Q: The target is a Peptidase S24/S26A/S26B/S26C domain-containing protein from Mucilaginibacter: MVVKVYKRGELHPGRPLAGFWVHAAFESPGTDYEEDRISLDDYVGTHPNAIYYARVVGDCMEYSGIEDSDLLVVDKSLKPVNGDVIIGVLNDSHLLACYIEFEGKRYLMPDNPKYAPHLINEYDRFTIEGVVPHSVLNQRRQNNVRVNRLQQLLRIVRTSLSA

The starting design is a 90-residue minibinder: SNLRFYLEMLKELEKEFRKKVKKGEKISEDTLITILIIIVFAEEMIEYVEEEEVEEFSPEEYEEFEEIAEEAEEIIERLEKEIKEYVKKQ

The predicted pose of the binder on its target:
């Protein structure tokens, strides 16, 4: 299986960007806007050749708003700072975690309490593959917060009907 | 335990913060942010354990959890207060 790396095409024209801000409530902005154009590739990265994408598996960063099946923008040109979400390889396994460096120690902290944090030690093989400055949440995915709540209720109802 | 991991980080952060304050050294925004990140992770862990795991604890496990959580909460309270005071003086 060949993993295809997607790069931004040099001829991508971008897409319209609304010239107004969308309010969270039913407030009416009432102003005319001229559209501009935006390419998602341009928005998410300053160094196109250093950008790649990854798909999230599992829920290790759920408290950061990163959920299973989300698309991650990974930027290999960024130097990690404390609090960054990073993709790394620890002992030949890929991981997604919050990165902390303090007093010469390096910490990998999943942003989900049910997963164990890790202090990188002298026996570890560890490489940071890139910083994750952006993630893309599919609002229609089957396993989001709203769908999970519905599925929990459905399981309860189905169990009660089967009894 | 995962909470003990964060407790030890809090201890190291408090020690470094107080050392710098005592010496009159300026504390970088990055250091303050790091402390706050660890406070958030520790508080999330305490809340998660209380809500999702304590029902399955043995009395021994519960006692250990309470001791660690109390110590972590004391450090967090001190750090929040001392950081607030530090920032006010800037």
């Amino acid at each position: 299986m060949v993993v295809k790396v997607y790069k931004r095409g040099e001829l991508h024209p971008g897409r319209p960007l609304a010239g107004f801000w969308v309010h969270a409530a039913f407030e009416s902005p009432g102003t005319d806007y001229e559209e501009d154009r935006i390419s998602l590739d341009d928005y998410v990265g300053t160094h196109p050749n250093a950008i790649y994408y990854a798909r999230v598996v599992g829920d290790c960063m759920e408290y950061s708003g990163i959920e299973d099946s989300d698309l991650l923008v990974v930027d290999k040109s960024l130097k990690p700072v404390n609090g960054d979400v990073i993709i790394g390889v620890l002992n030949d396994s890929h991981l997604l975690a919050c990165y902390i460096e303090f007093e010469g120690k390096r910490y990998l902290m999943p942003d989900n309490p049910k997963y164990a944090p890790h202090l990188i030690n002298e026996y570890d093989r560890f490489t940071i593959e890139g910083v994750v400055p952006h993630s893309v949440l599919n609002q229609r995915r089957q396993n989001n917060v709203r769908v999970n709540r519905l599925q929990q209720l459905l399981r309860i109802v189905r169990t009660s009907l089967s009894a | 335990s995962n909470l003990r991991f964060y407790l030890e980080m809090l201890k190291e952060l408090e020690k470094e913060f107080r050392k710098k304050v005592k010496k009159g050294e300026k504390i970088s925004e990055d250091t303050l942010i790091t402390i706050l990140i660890i406070i958030v992770f520790a508080e999330e862990m305490i809340e998660y354990v209380e809500e999702e795991e304590v029902e399955e604890f043995s009395p021994e496990e519960y006692e250990e959890f309470e001791e660690i959580a109390e110590e972590a909460e004391e450090i967090i309270e001190r750090l929040e207060k001392e950081i607030k005071e530090y920032v006010k003086k800037q």

How does it sit?

A: Every structure and binding outcome here is computed, and none is measured. The binder's first helix lies along target F102, Y107, M109 and the loop around P117. Its second runs from target N82 across I100 and M109 to Y63 and P113.

Q: The first round is F41W. Binder F41, on the second helix, rests against target C98, M109 and D111. How does the mutation rate?

A: Very harmful, by prediction. Tryptophan reaches target I100 and hydrogen-bonds to D111, but binder I37 and I38 lose their hold on target I100 and M109. The larger ring may crowd out its neighbors.

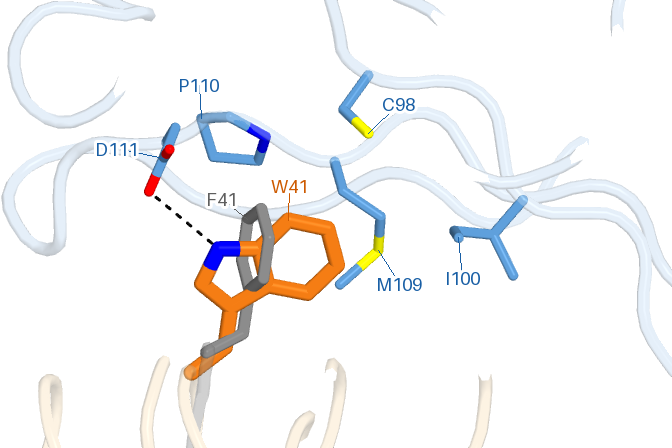
F41W beside target C98, I100, M109 and D111, with the old side chain gray, the new one orange and target residues blue. The close-ups each come from a single predicted structure, whose polar contacts are dashed; the description keeps to bonds found in a majority of the models.

Q: On the first helix, M9 touches target Y107 and M109, and L13 touches F102. What is the outcome of M9R with L13H?

A: A large predicted reduction, with no reliable placement of the binder. Polar groups probably suit this hydrophobic patch poorly, though either mutation could be responsible.

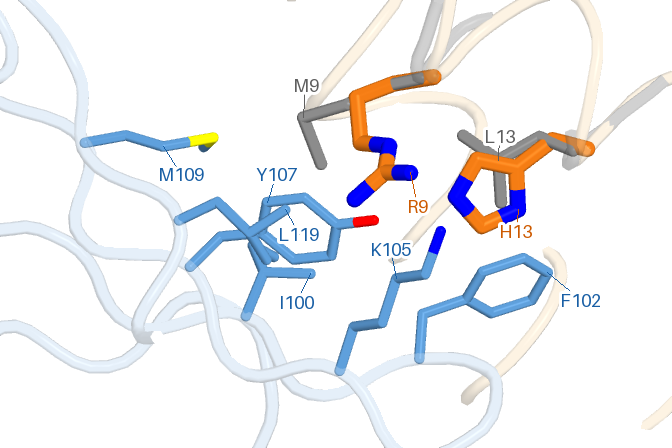
M9R and L13H overlaid on the earlier pose, near target F102, Y107 and M109.

Q: Binder Y6 meets target M109 and P117, while E16 lies against F102, near the like-charged E103. Is Y6F with E16Q predicted to hold on more tightly?

A: Seemingly not; its modelled grip loosens sharply. F6 keeps its partners and Q16 touches target E103, but binder F5 leaves target H118 and L119, and M9 leaves M109. Any relief of charge repulsion appears insufficient.

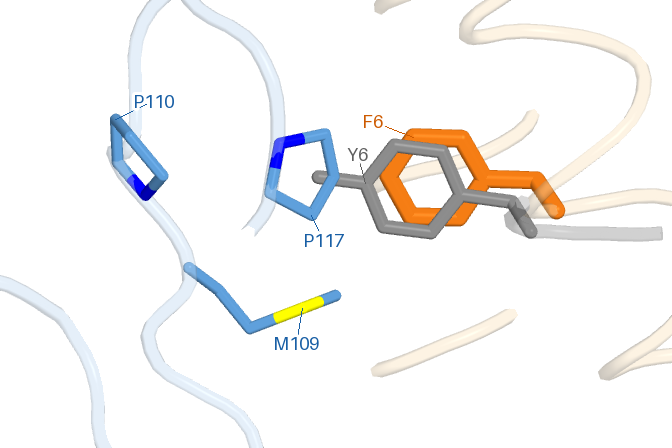
Y6F beside target M109 and P117.

Q: Binder F5 nestles among target Y107, P117, H118 and L119. Does F5Y make the binder less effective?

A: Yes, far less in the prediction, and its pose becomes uncertain. Only a hydroxyl is added, so this site may have no room or hydrogen-bonding partner for one.

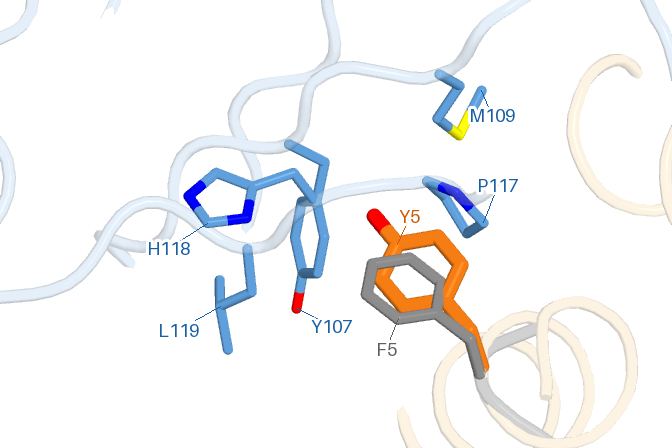
F5Y overlaid on the earlier pose, among target Y107, P117, H118 and L119.

Q: Is weaker binding predicted for F5I with F41H, replacing that same ring and the one over target C98, M109 and D111?

A: Yes, much weaker binding is predicted. I5 retains only target P117, and H41 loses C98. Both sites probably miss phenylalanine's broad nonpolar face, but their shares cannot be separated.

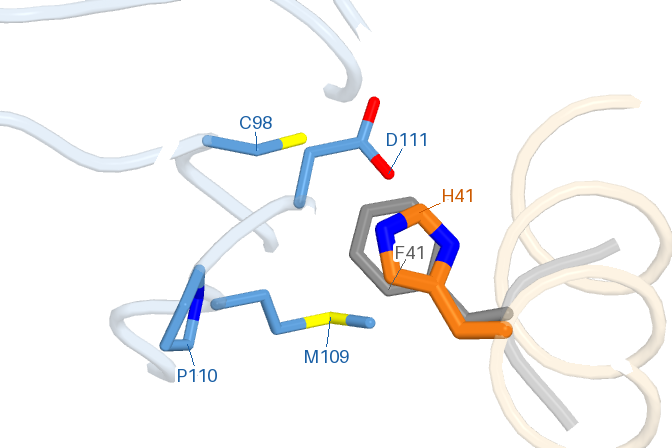
F41H beside target C98, M109 and D111.

Q: E44, on the second helix, touches target Y63 and sits near the negative D111. Is E44D predicted to be affinity-enhancing, affinity-reducing or neutral?

A: Affinity-enhancing in the prediction, so it enters the working design. Aspartate is one carbon shorter but has the same charge and neighbors, leaving the gain unexplained by contacts.

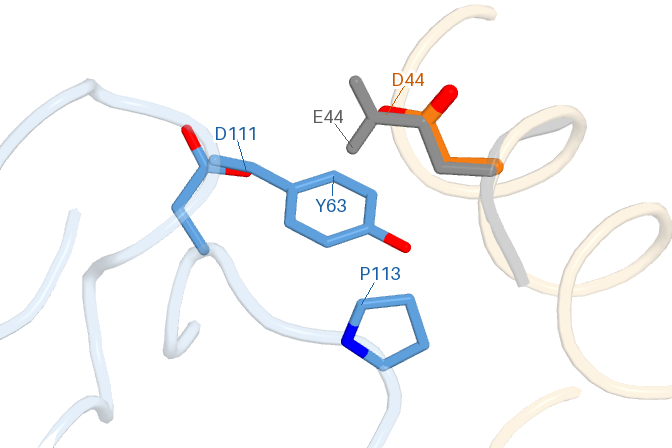
E44D near target Y63, D111 and P113.

Q: Binder Y6 rests on target M109 and P117; E12 forms a salt bridge with K105 and a hydrogen bond with Y107. How does Y6V with E12Q rate?

A: Harmful, most likely, going by the model. V6 only grazes its partners. Q12 touches target F102 and hydrogen-bonds to K105, but the salt bridge and Y107 bond are gone. New hydrogen bonds from binder N2 to the target backbone seem not to compensate.

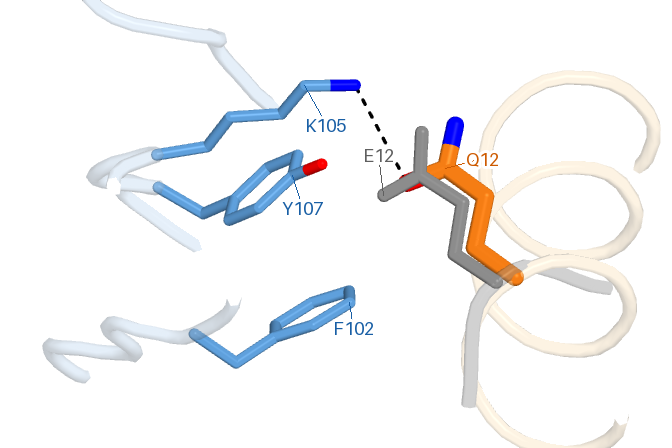
E12Q near target F102, K105 and Y107.

Q: Binder N2 touches target A116 and P117, and L13 leans on F102. What comes of N2L with L13I?

A: A steep fall in predicted binding. L2 keeps only target A116, while I13 still meets F102. Binder F5, E16 and I38 also shed contacts, suggesting a subtly altered fit that could stem from either mutation.

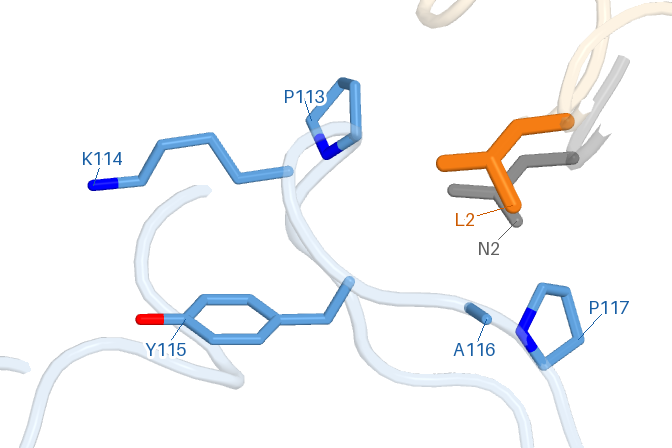
N2L beside the target loop from P113 to P117.

Q: Binder F5 sits between target Y107 and the P117 loop, and I38 touches M109. Is F5D with I38A expected to grip more tightly?

A: Seemingly not; the computed grip is far looser, with no trustworthy pose. Charge in a nonpolar site and a shortened side chain on the second helix could both contribute.

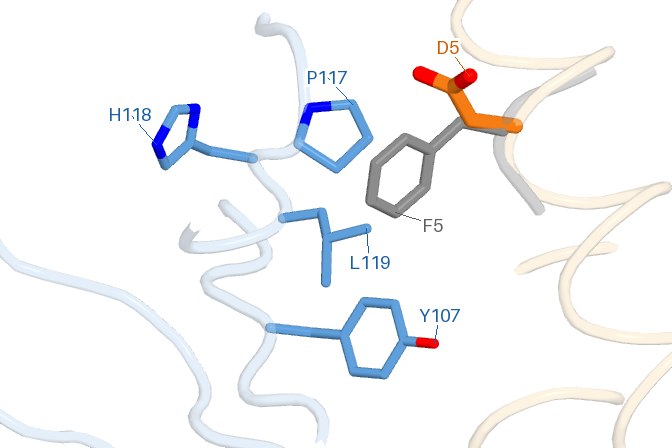
F5D overlaid on the earlier pose, near target Y107, P117, H118 and L119.

Q: On the second helix, T34 hydrogen-bonds to target N82 and touches I100, while D44 meets Y63 near D111. Is T34Q with D44L less effective?

A: Yes, much less by prediction, and the binder finds no convincing position. Glutamine may be too long to replace threonine's bond, or leucine may suit position 44 poorly.

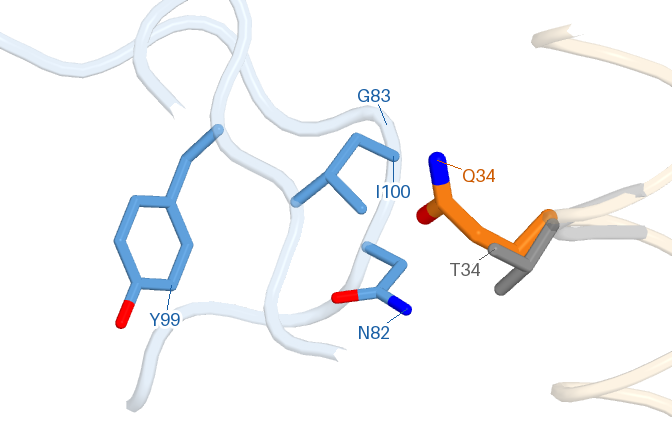
T34Q overlaid on the earlier pose, near target N82, G83 and I100.

Q: Would one expect F41M, replacing the ring against target C98, M109 and D111, to bind less well than the working design?

A: Yes, weaker binding is expected. Methionine keeps those partners, but binder I38 loses target M109. A flexible chain may support the surrounding packing less well than phenylalanine's particular shape.

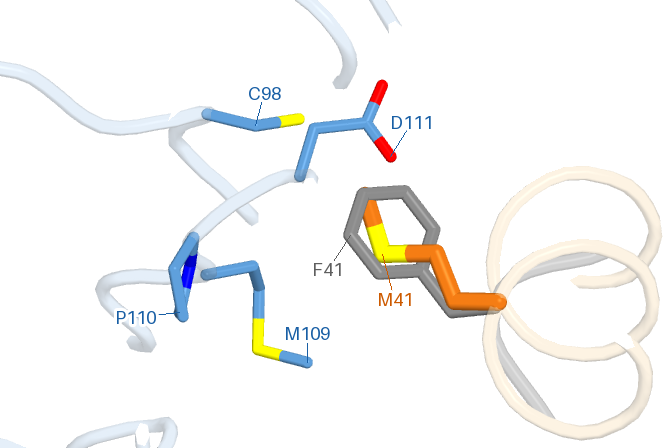
F41M beside target C98, M109 and D111.

Q: On the first helix, E16 touches target F102 and the like-charged E103, while K19 has no lasting contact. How is E16H with K19R classified?

A: As affinity-enhancing in the model, and both join E44D in the working design. H16 stays on target F102 and hydrogen-bonds to E103, while R19 forms a salt bridge with E103. Attraction plausibly replaces repulsion, though neither mutation is tested alone. The earlier variant containing E16Q suggests that removing the charge does not guarantee a gain.

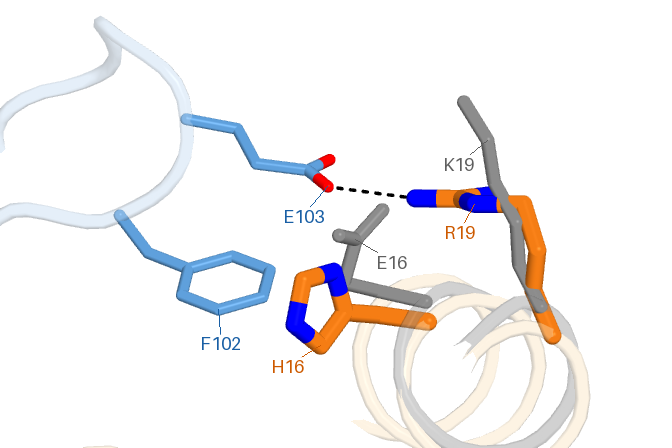
E16H and K19R beside target F102 and E103.

Q: Binder M9 lies against target Y107 and M109. How does M9F rate?

A: Strongly harmful, the prediction says. F9 keeps only target Y107, binder E12 loses its hydrogen bond to that residue, and F5 leaves target H118 and L119. A rigid ring probably fits poorly where nonpolar methionine can bend.

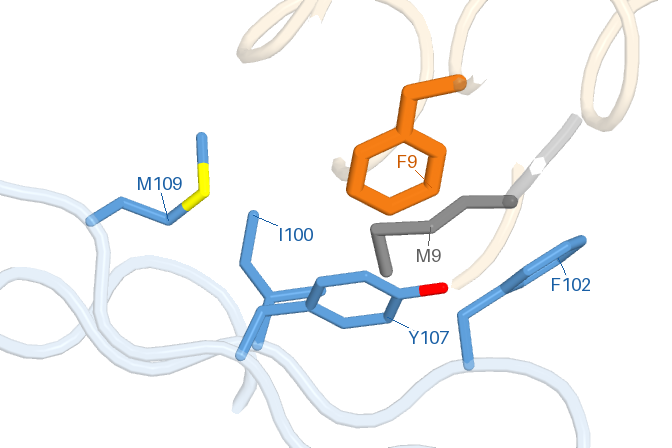
M9F near target I100, F102, Y107 and M109.

Q: Binder T34 bonds to target N82 and touches I100; A72, on the third helix, has no regular target contact. What follows from T34V with A72S?

A: A large modelled reduction. V34 touches target N82, I100 and F102 but cannot make threonine's hydrogen bond, and S72 stays out of contact. The missing hydroxyl may matter, even though binder D30 now bonds to target N82. An effect of serine on the fold cannot be excluded.

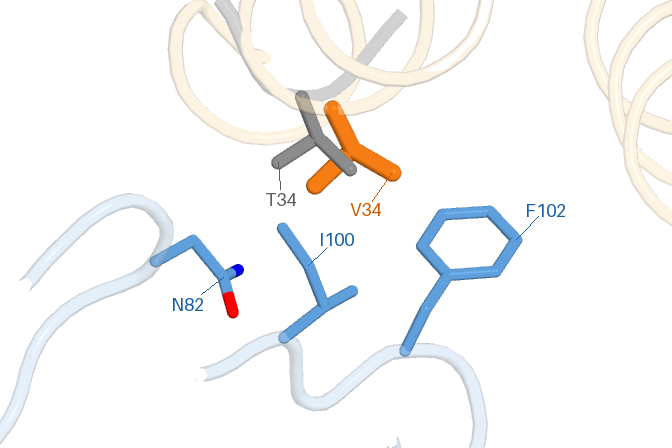
T34V beside target N82, I100 and F102.

Q: F41 still rests on target C98, M109 and D111. With H16 and R19 present, is F41M predicted to hold on more tightly?

A: Seemingly not; the predicted grip loosens again. M41 keeps those partners, but binder I37 and I38 lose target I100 and M109, despite new contacts from binder F5 and D30. Phenylalanine again seems to support its neighbors better.

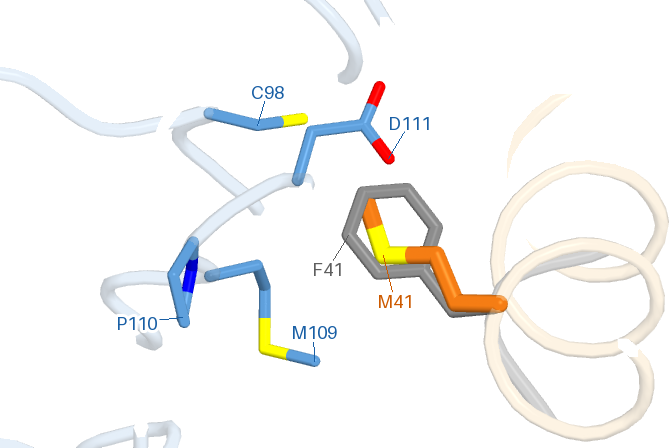
F41M near target C98, M109, P110 and D111.

Q: Binder E12 pairs with target K105 and Y107, and Y48, on the second helix, lies against P113 and K114. Does E12N with Y48D make the binder less effective?

A: Yes, far less effective as computed, with no dependable pose. Asparagine cannot form the salt bridge, and aspartate lacks the ring that covered the proline. Either loss could be to blame.

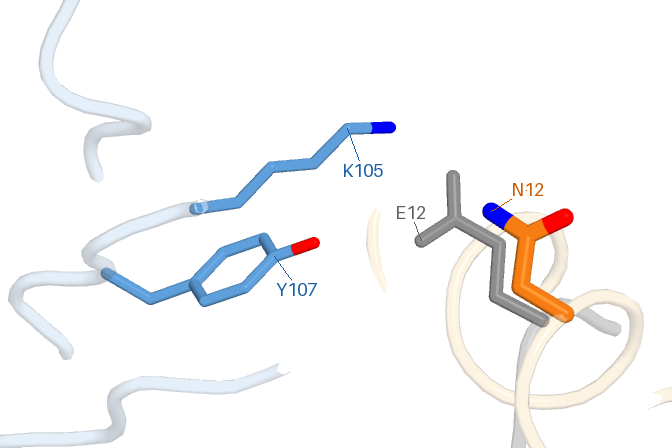
E12N overlaid on the earlier pose, near target K105 and Y107.

Q: Which design comes out best overall?

A: The one carrying E16H, K19R and E44D, which has a confidently modelled interface and is predicted to bind better than the start: SNLRFYLEMLKELEKHFRRKVKKGEKISEDTLITILIIIVFAEDMIEYVEEEEVEEFSPEEYEEFEEIAEEAEEIIERLEKEIKEYVKKQ

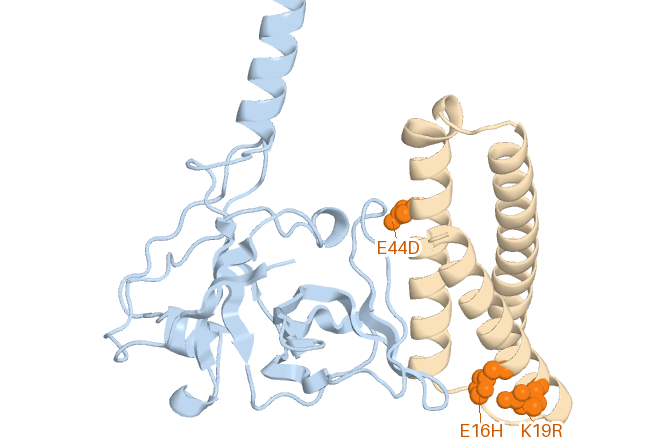
The final complex, with the target pale blue, the binder pale orange and side chains that differ from the start as orange spheres.

Q: What does this target want from a binder?

A: The predictions favor a closely fitted hydrophobic core: phenylalanine at binder positions 5 and 41, and methionine at 9, covering target C98, Y107, M109 and the P117 loop. Binder Y6, L13, I37, I38, M45 and Y48 extend the packing, though none is tested alone.

Around that core, they favor the short acid D44 beside target Y63, and H16 with R19 facing target E103. Less certainly, they favor keeping binder E12 for target K105 and Y107, and T34's hydroxyl for target N82.

They argue against enlarging, shrinking or adding polarity to the core side chains. Even a mutation that keeps or gains contacts can lower predicted binding when its neighbors lose theirs.